# Designing a nanobody against a bacterial addiction module antidote protein

The target is a bacterial addiction module antidote protein: MSTEFTDYDTSEYLENEQDIIAYLNAIAEYDDPALMQAALGNVAKARGMTQIAKDAGVGRESLYKSLSKDGNPSFQTIAKVIHALGGRLTIQAA

The starting nanobody, numbered sequentially along its chain: EVQLVESGGGLVQPGGSLRLSCAASGFTYIVIADSWVRQAPGKGLEWIGRIGINGSTNYNPSLESLVTISRDNSKNTLYLQMNSLRAEDTATYYCARFGLDRDNGGYGVEMYWGQGTTVTVSS

Here is the predicted structure of the unmutated complex.
């Protein structure tokens, strides 16, 4: 297997806001908070944790830990990250 | 285990067309995007295009007029239609899938690669 594949497209599928928002909305349909936390972590990692933390106005280490598998992000953190990604929260009836 | 198997490669004359298939099997919890990539002999990888979770497509601008990517979710199969083929399109063509690994609780975007199918354009 070529090692050139490992870094080739890691960030390209999540580079633009439209793809990011589509991904997050698709994940939201599962109605699973843990899965949404994971999705936000994946996006932040793909875009760069430092840049997302800066745009959201939170510490980089704090953001990394809060979005990890064992993290417990506050609602304010979630809202700031979503806004930094170009999205907004909406409520849809079940 | 996720497996991607390309097919449809072979020898084709210049000016011809070819449709490659990429059959996916195994369990990917959520498919985020599927891509086609090629590698000409002795060259680096060249990205052809991508189809995203909602069906939107993005192409390498230099190839955009020559290729079309589609996906049949009922068959879990990705397609690459290529037209007006030239000798410089001779390459091994790979499909790749970006998905969430079920064993990791949705953390980490995993990329899965096929073994490749060889297209030779020669008169």
């Amino acid at each position: 297997m070529s090692t050139e594949f490992t870094d080739y497209d890691t960030s390209e599928y999540l580079e633009n806001e439209q793809d990011i928002i589509a991904y997050l909305n698709a994940i939201a349909e599962y109605d699973d908070p843990a899965l949404m936390q994971a999705a936000l972590g994946n996006v932040a990692k793909a875009r760069g944790m430092t840049q997302i933390a800066k745009d959201a106005g939170v510490g980089r280490e704090s953001l990394y830990k809060s979005l990890s598998k064992d993290g417990n992000p506050s609602f304010q953190t979630i809202a700031k990250v979503i806004h930094a990604l170009g999205g907004r929260l909406t409520i849809q009836a079940a | 285990e996720v497996q991607l198997v390309e097919s449809g490669g072979g020898l084709v004359q210049p000016g011809g067309s070819l449709r490659l298939s990429c059959a996916a099997s195994g369990f990917t919890y959520i498919v985020i995007a599927d891509s086609w990539v090629r590698q000409a002999p002795g060259k680096g990888l060249e990205w052809i295009g991508r189809i995203g979770i909602n069906g939107s497509t993005n192409y390498n601008p230099s190839l955009e007029s020559l290729v079309t990517i589609s996906r049949d979710n009922s068959k879990n199969t990705l397609y690459l239609q290529m037209n007006s083929l030239r000798a410089e399109d001779t390459a091994t063509y790979y499909c790749a899938r970006f998905g969430l690994d079920r064993d990791n609780g949705g953390y980490g975007v995993e990329m899965y690669w096929g073994q490749g199918t060889t297209v030779t354009v020669s008169s």

Every structure and outcome here is a computed prediction, and none comes from a measurement.

1. What does Y107D do in the nanobody's CDR3 loop? Predicted affinity is lower, and the starting design remains the incumbent, the best design so far. The mutation trades a large aromatic ring for a short, negatively charged side chain. Neither design is placed reliably on the target, so contacts cannot explain the difference.

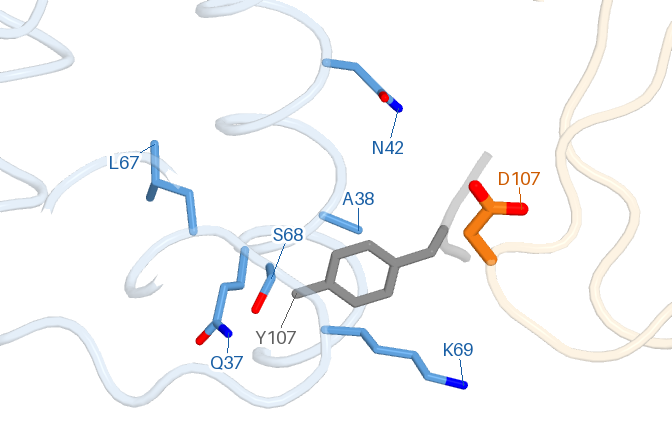
Y107D near target Q37, A38, N42 and L67 to K69, with the old side chain in gray, the new one in orange and target residues in blue. Throughout, dashed lines are the polar contacts of just the one model drawn; a bond that most other predictions lack is treated as absent in the text.

2. How does G106M, one position earlier in CDR3, fare? It scores below the starting design. Methionine adds a long hydrophobic side chain and removes some of glycine's backbone freedom, but with the binding position still uncertain, neither effect can be singled out.

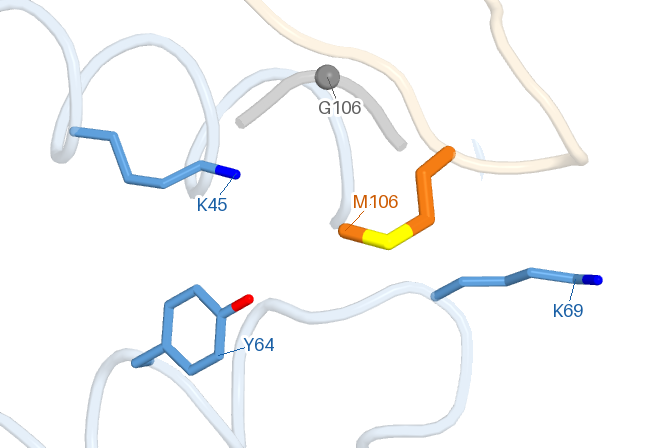
G106M near target K45, Y64 and K69, with the old binder laid onto the new pose.

3. What happens with I32K + G106T, which changes CDR1 and CDR3 together? The variant is a poorer predicted binder than the starting design. One mutation adds a positive charge and the other a small, branched polar side chain. There is no dependable model of the complex, and their effects cannot be separated.

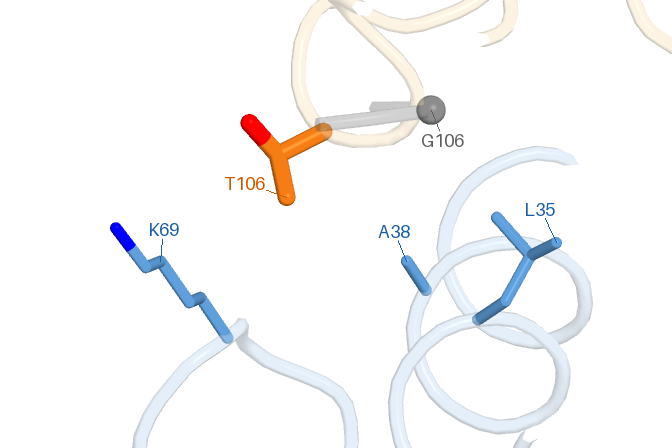
G106T with target L35, A38 and K69.

4. Does N54S in CDR2 make a difference? Predicted affinity is higher, and the variant becomes the incumbent. The nanobody now takes up a credible position on the target. Its S54 rests against target Q18 and D19 and hydrogen bonds to D19 through both backbone and side chain. Serine is shorter than asparagine, which may let the loop approach this helix closely while its hydroxyl pairs with the aspartate.

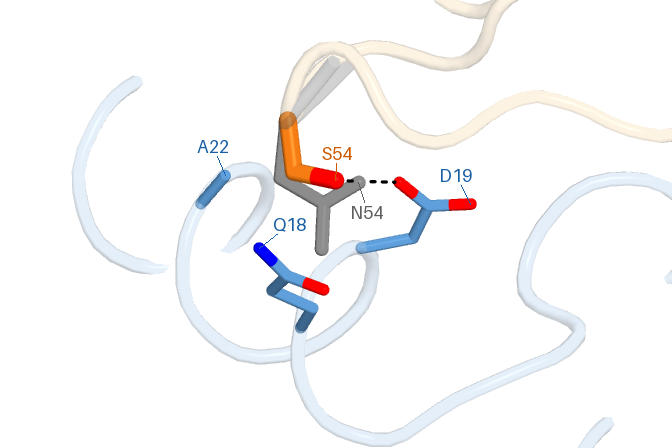
N54S beside target Q18, D19 and A22, with the old binder superimposed on the new pose.

5. What about S54L at the same position? It is predicted to be severely damaging, so S54 stays. The model no longer settles on a binding position. Leucine has no hydroxyl to offer target D19 and brings hydrophobic bulk to a polar spot. Together with the asparagine result, this suggests that the site favors a side chain that is both small and able to hydrogen bond.

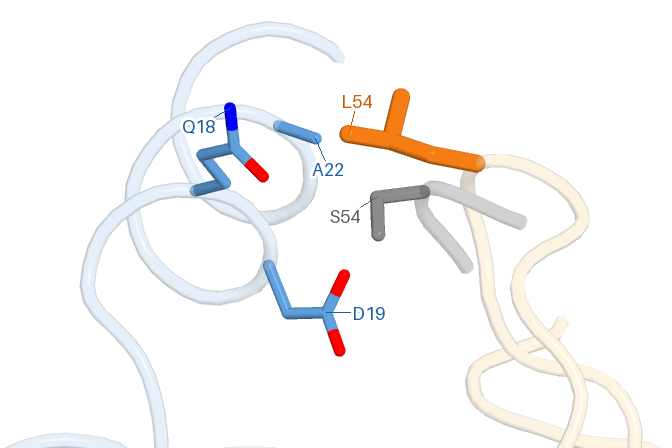
S54L with target Q18, D19 and A22.

6. How does the incumbent respond to I32V in CDR1? The mutation is predicted to be tolerated, with about the same affinity, and is not carried forward. Binder I32 touches target Y13 and Y23, whereas valine, one carbon smaller, reaches only Y13. Binder Y29 also loses its contact with target L35. Neither lost contact appears to be essential.

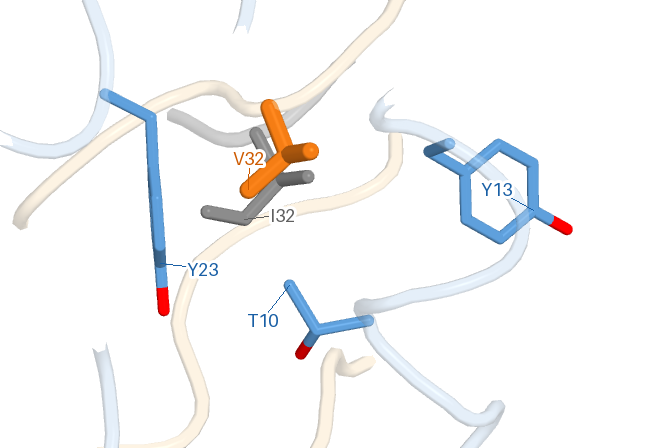
I32V near target T10, Y13 and Y23.

7. And what does I32Y do there? It scores about level with the incumbent, which keeps I32. Tyrosine gives up isoleucine's contacts with target Y13 and Y23 and finds no lasting partner. Elsewhere, binder L100 gains a contact with target I27, while binder N58 loses a hydrogen bond to target E15. These shifts may offset each other, or side-chain packing at position 32 may simply matter little.

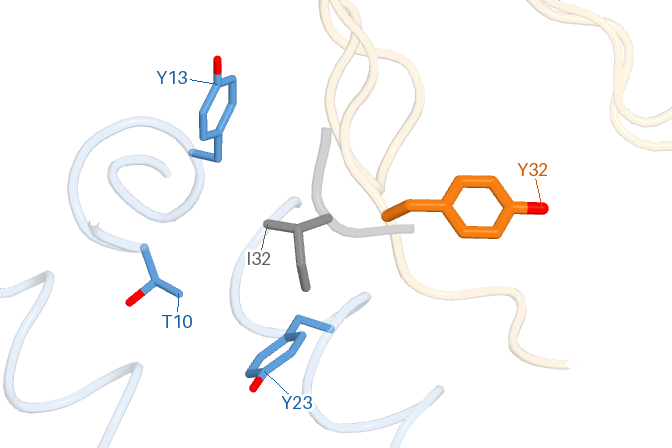
I32Y with target T10, Y13 and Y23.

8. What comes of A33G + V109F, in CDR1 and CDR3? This variant is a better predicted binder, and both mutations join N54S in the incumbent. Binder position 33 only grazes target Y13 before and after. V109 touches target Y8 and T10, while F109 lies against T10, L14, Y23 and N42. Binder I30 also gains target Y23, and binder R50 gains packing and a salt bridge with target E12, although binder Y29 lets go of target Y30 and L35. The larger ring plausibly fills a partly hydrophobic patch better than valine, but neither mutation is tested alone, so the credit belongs to the pair.

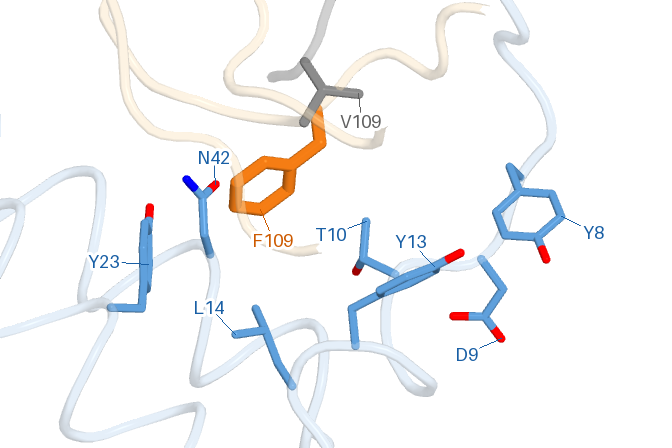
V109F among target Y8, D9, T10, Y13, L14, Y23 and N42.

9. What is the effect of G33W in CDR1? Predicted affinity is far lower, and G33 is retained. Glycine only brushes target Y13, yet with tryptophan the nanobody can no longer be placed with confidence. Both alanine and glycine allow a defined complex, so the likely problem is that a bulky indole does not fit. A position with little target contact does not necessarily have room to spare.

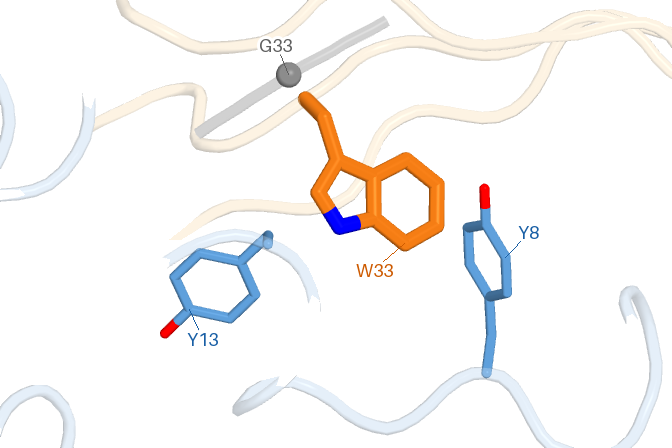
G33W beside target Y8 and Y13.

10. How does I32P, next door, compare with the incumbent? It scores far below it. Proline still touches target Y13 and exchanges Y23 for L14. Around it, binder I30 loses target Y23 and Y30, and binder F109 loses target L14, while binder Y29 regains target Y30. Since valine and tyrosine are tolerated here in the earlier incumbent, the cause is probably the backbone: proline restricts its angles and lacks an amide hydrogen, which could reshape CDR1.

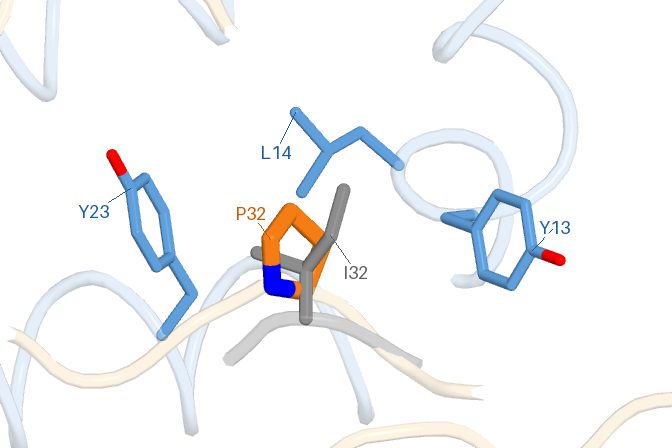
I32P with target Y13, L14 and Y23.

11. What does G105Q bring to CDR3? It is predicted to be damaging and is dropped. Binder G105 sits at the fringe of target L35 and A38, and glutamine makes no persistent contact. Binder G106 loses its backbone hydrogen bond to target N42, and binder Y107 shifts from target A38 to L35. In CDR1, Y29 gains contacts with target Y30 as I30 loses target Y23. The pattern suggests that glycine helps CDR3 adopt a shape that positions its neighbors.

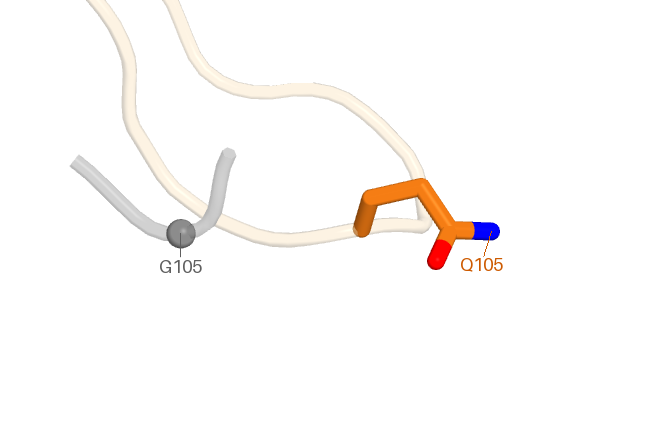
G105Q with the old binder laid onto the new pose and no target residue near enough to draw.

12. Where does the CDR3 pair L100G + G105I land? Below the incumbent, which stays unchanged. Binder L100 lightly touches target Y23, L35 and N42, and glycine keeps no steady contact. I105 gains packing against target I27 and a backbone hydrogen bond to target Y23. However, binder Y107 loses its hydrogen bonds to the backbone of target L67 and S68, and binder R50 loses its salt bridge with target E15. The new contacts may come at the cost of a rearranged loop, and either mutation could be responsible.

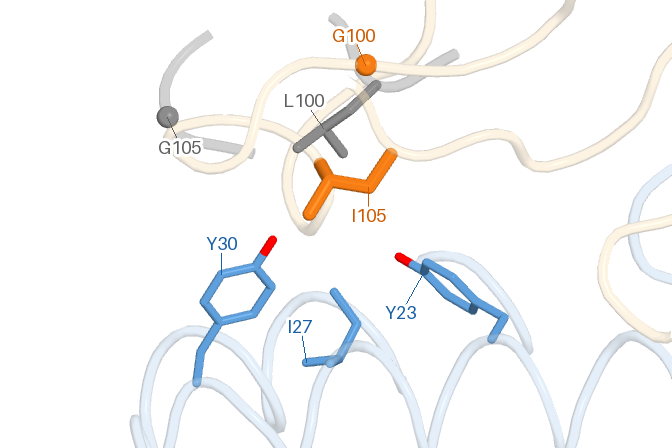
L100G + G105I near target Y23, I27 and Y30, with the old binder overlaid on the new pose.

13. What follows from S35Q + Y107L, in CDR1 and CDR3? The result is a poorer predicted binder, and neither mutation is kept. Binder position 35 stays marginal, skimming target Y13 and now Y8 too. Binder Y107 lies against target A38, L67, S68 and K69 and hydrogen bonds to the backbone of the last three, whereas leucine reaches only target L35 and A38. Binder G106 and G108 also lose their backbone hydrogen bonds to target N42, and F109 loses target L14. Losing tyrosine's reach and hydroxyl is a plausible cause, though S35Q may contribute.

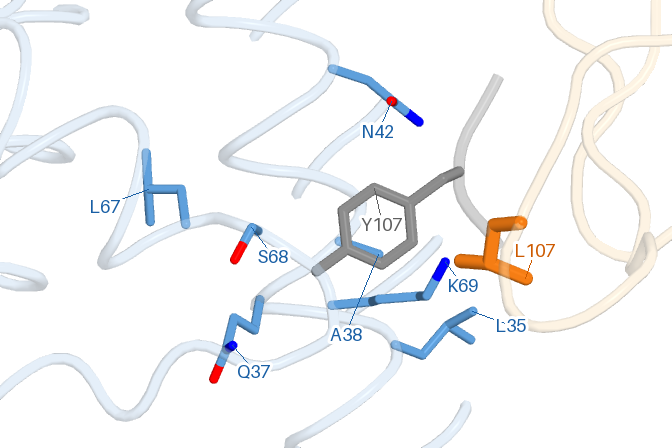
Y107L among target L35, Q37, A38, N42 and L67 to K69.

14. Does I53L in CDR2 change the prediction? Yes, predicted affinity is lower, so I53 stays. Isoleucine meets target D19, A22 and Y23, and leucine keeps only the last two. In CDR3, G108 loses its backbone hydrogen bond to target N42, and F109 loses target L14 and Y23. The two side chains are the same size but branch differently, so shape at this helix may affect how the whole nanobody sits.

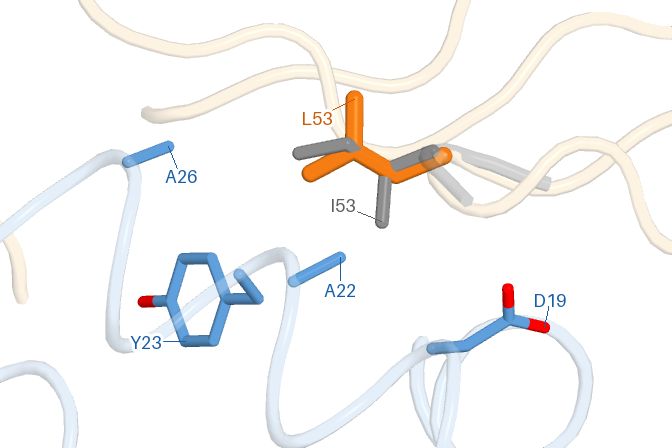
I53L beside target D19, A22, Y23 and A26.

15. How does Y107W perform in CDR3? Predicted affinity is essentially unchanged, and the incumbent keeps tyrosine. Tryptophan lacks tyrosine's hydrogen bonds to the target backbone but preserves its packing and adds target Q37 and G41. Among other shifts, binder N104 gains a hydrogen bond to target K69, binder R50 loses its salt bridge with target E15, and binder F98 and M111 leave target Y8. Broader packing may compensate for the lost bonds. Alongside the aspartate and leucine variants, this points to a preference for a large aromatic residue.

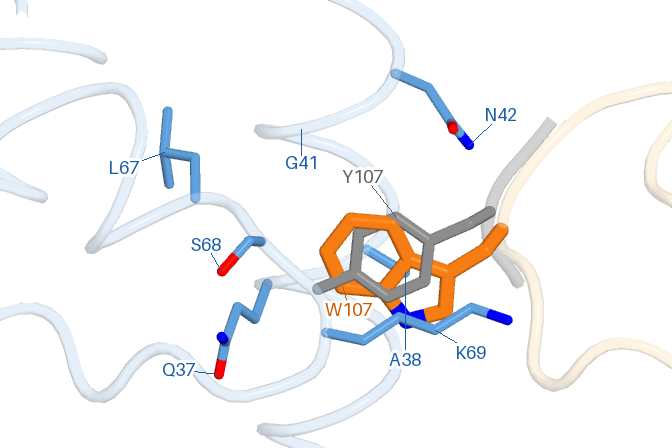
Y107W with target Q37, A38, G41, N42 and L67 to K69.

16. What does D34M + F98P do across CDR1 and CDR3? The pair is predicted to be highly damaging and is discarded. In the incumbent, D34 scarcely reaches target Y13, while F98 rests against target Y8, T10 and Y13. The variant has no reliable binding position. Proline removes an aromatic ring and constrains the base of CDR3, which could explain the drop, but replacing a charged aspartate with methionine might also disturb the nanobody.

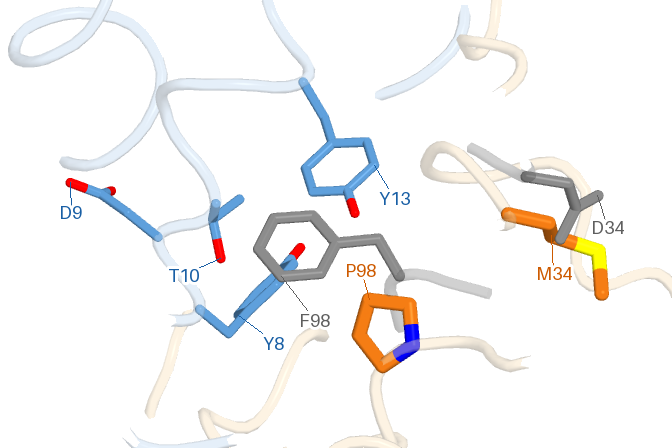
D34M + F98P near target Y8, D9, T10 and Y13.

17. What happens when G105A adds a methyl group to CDR3? The variant scores below the incumbent, so G105 remains. Alanine keeps glycine's faint contact with target L35 but not with A38. Binder Y107 loses its hydrogen bonds to the backbone of target L67 and S68, and binder F98 loses target Y8, while binder Y29 gains target Y30. All three variants that replace G105 fare worse, which supports the idea that the loop benefits from glycine's flexibility.

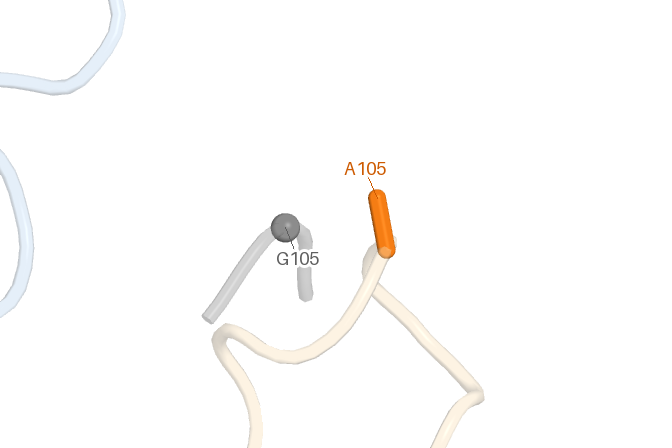
G105A, with no target residue close enough to be shown.

18. How does G52R in CDR2 turn out? It is predicted to be advantageous, and the variant becomes the incumbent. Glycine makes only glancing contact with target D19. Arginine forms a salt bridge with that aspartate, lies against target Y13 and D19, and hydrogen bonds to the backbone of target E12. Binder R50 gives up its own hydrogen bond to that backbone and its salt bridge with target E15. A long, positively charged side chain suits this acidic surface, and its new interactions apparently outweigh those losses.

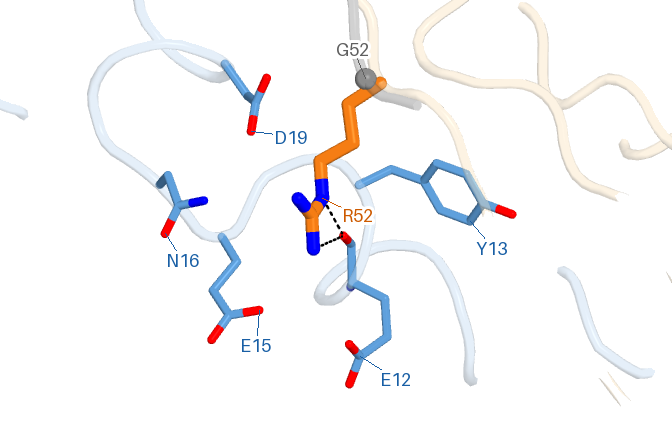
G52R among target E12, Y13, E15, N16 and D19.

The best design overall carries A33G + G52R + N54S + V109F: EVQLVESGGGLVQPGGSLRLSCAASGFTYIVIGDSWVRQAPGKGLEWIGRIRISGSTNYNPSLESLVTISRDNSKNTLYLQMNSLRAEDTATYYCARFGLDRDNGGYGFEMYWGQGTTVTVSS

It is a far better predicted binder than the starting nanobody, although its interface is modelled with only moderate confidence.

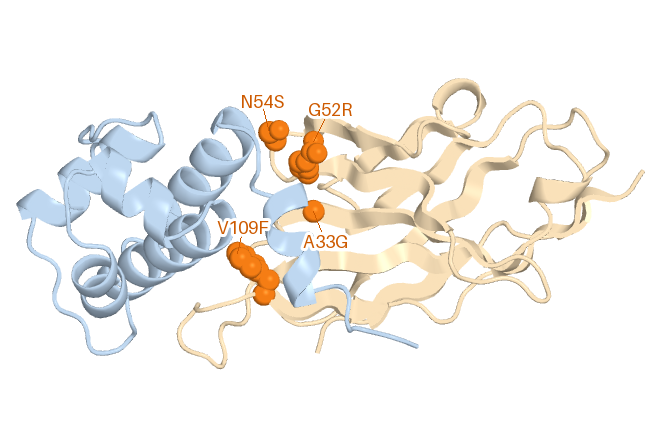
The whole final complex, with the target in pale blue, the binder in pale orange and side chains that differ from the start as orange spheres.

So what does this target want from a binder? Around its acidic E12 and D19, the predictions favor positive charge and small hydrogen-bonding side chains in CDR2. Binder R50 pairs with target E12, while binder R52, S54 and S56 converge on target D19. Serine is preferred to asparagine at position 54, and strongly preferred to leucine. Next to it, isoleucine at position 53 suits the target helix better than leucine does.

Across target T10, Y13, L14 and Y23, the predictions favor hydrophobic and aromatic packing, supplied by binder F98, F109 and I32. The evidence for F109 comes jointly with G33, and position 32 also accepts valine or tyrosine in an earlier design. Binder Y29 and I30 extend the interface to target Y30, while binder R102 meets target L35 and framework W113 meets target F5.

Near target A38 and the L67 to K69 loop, the predictions favor a large aromatic residue at binder position 107, either tyrosine or tryptophan. The flanking G106 and G108 hydrogen bond to target N42 through their backbones, and glycine is preferred at binder position 105 despite making little contact itself.

The changes to avoid most, on these predictions, are leucine at binder position 54, tryptophan at 33, proline at 32 and the D34M + F98P pair.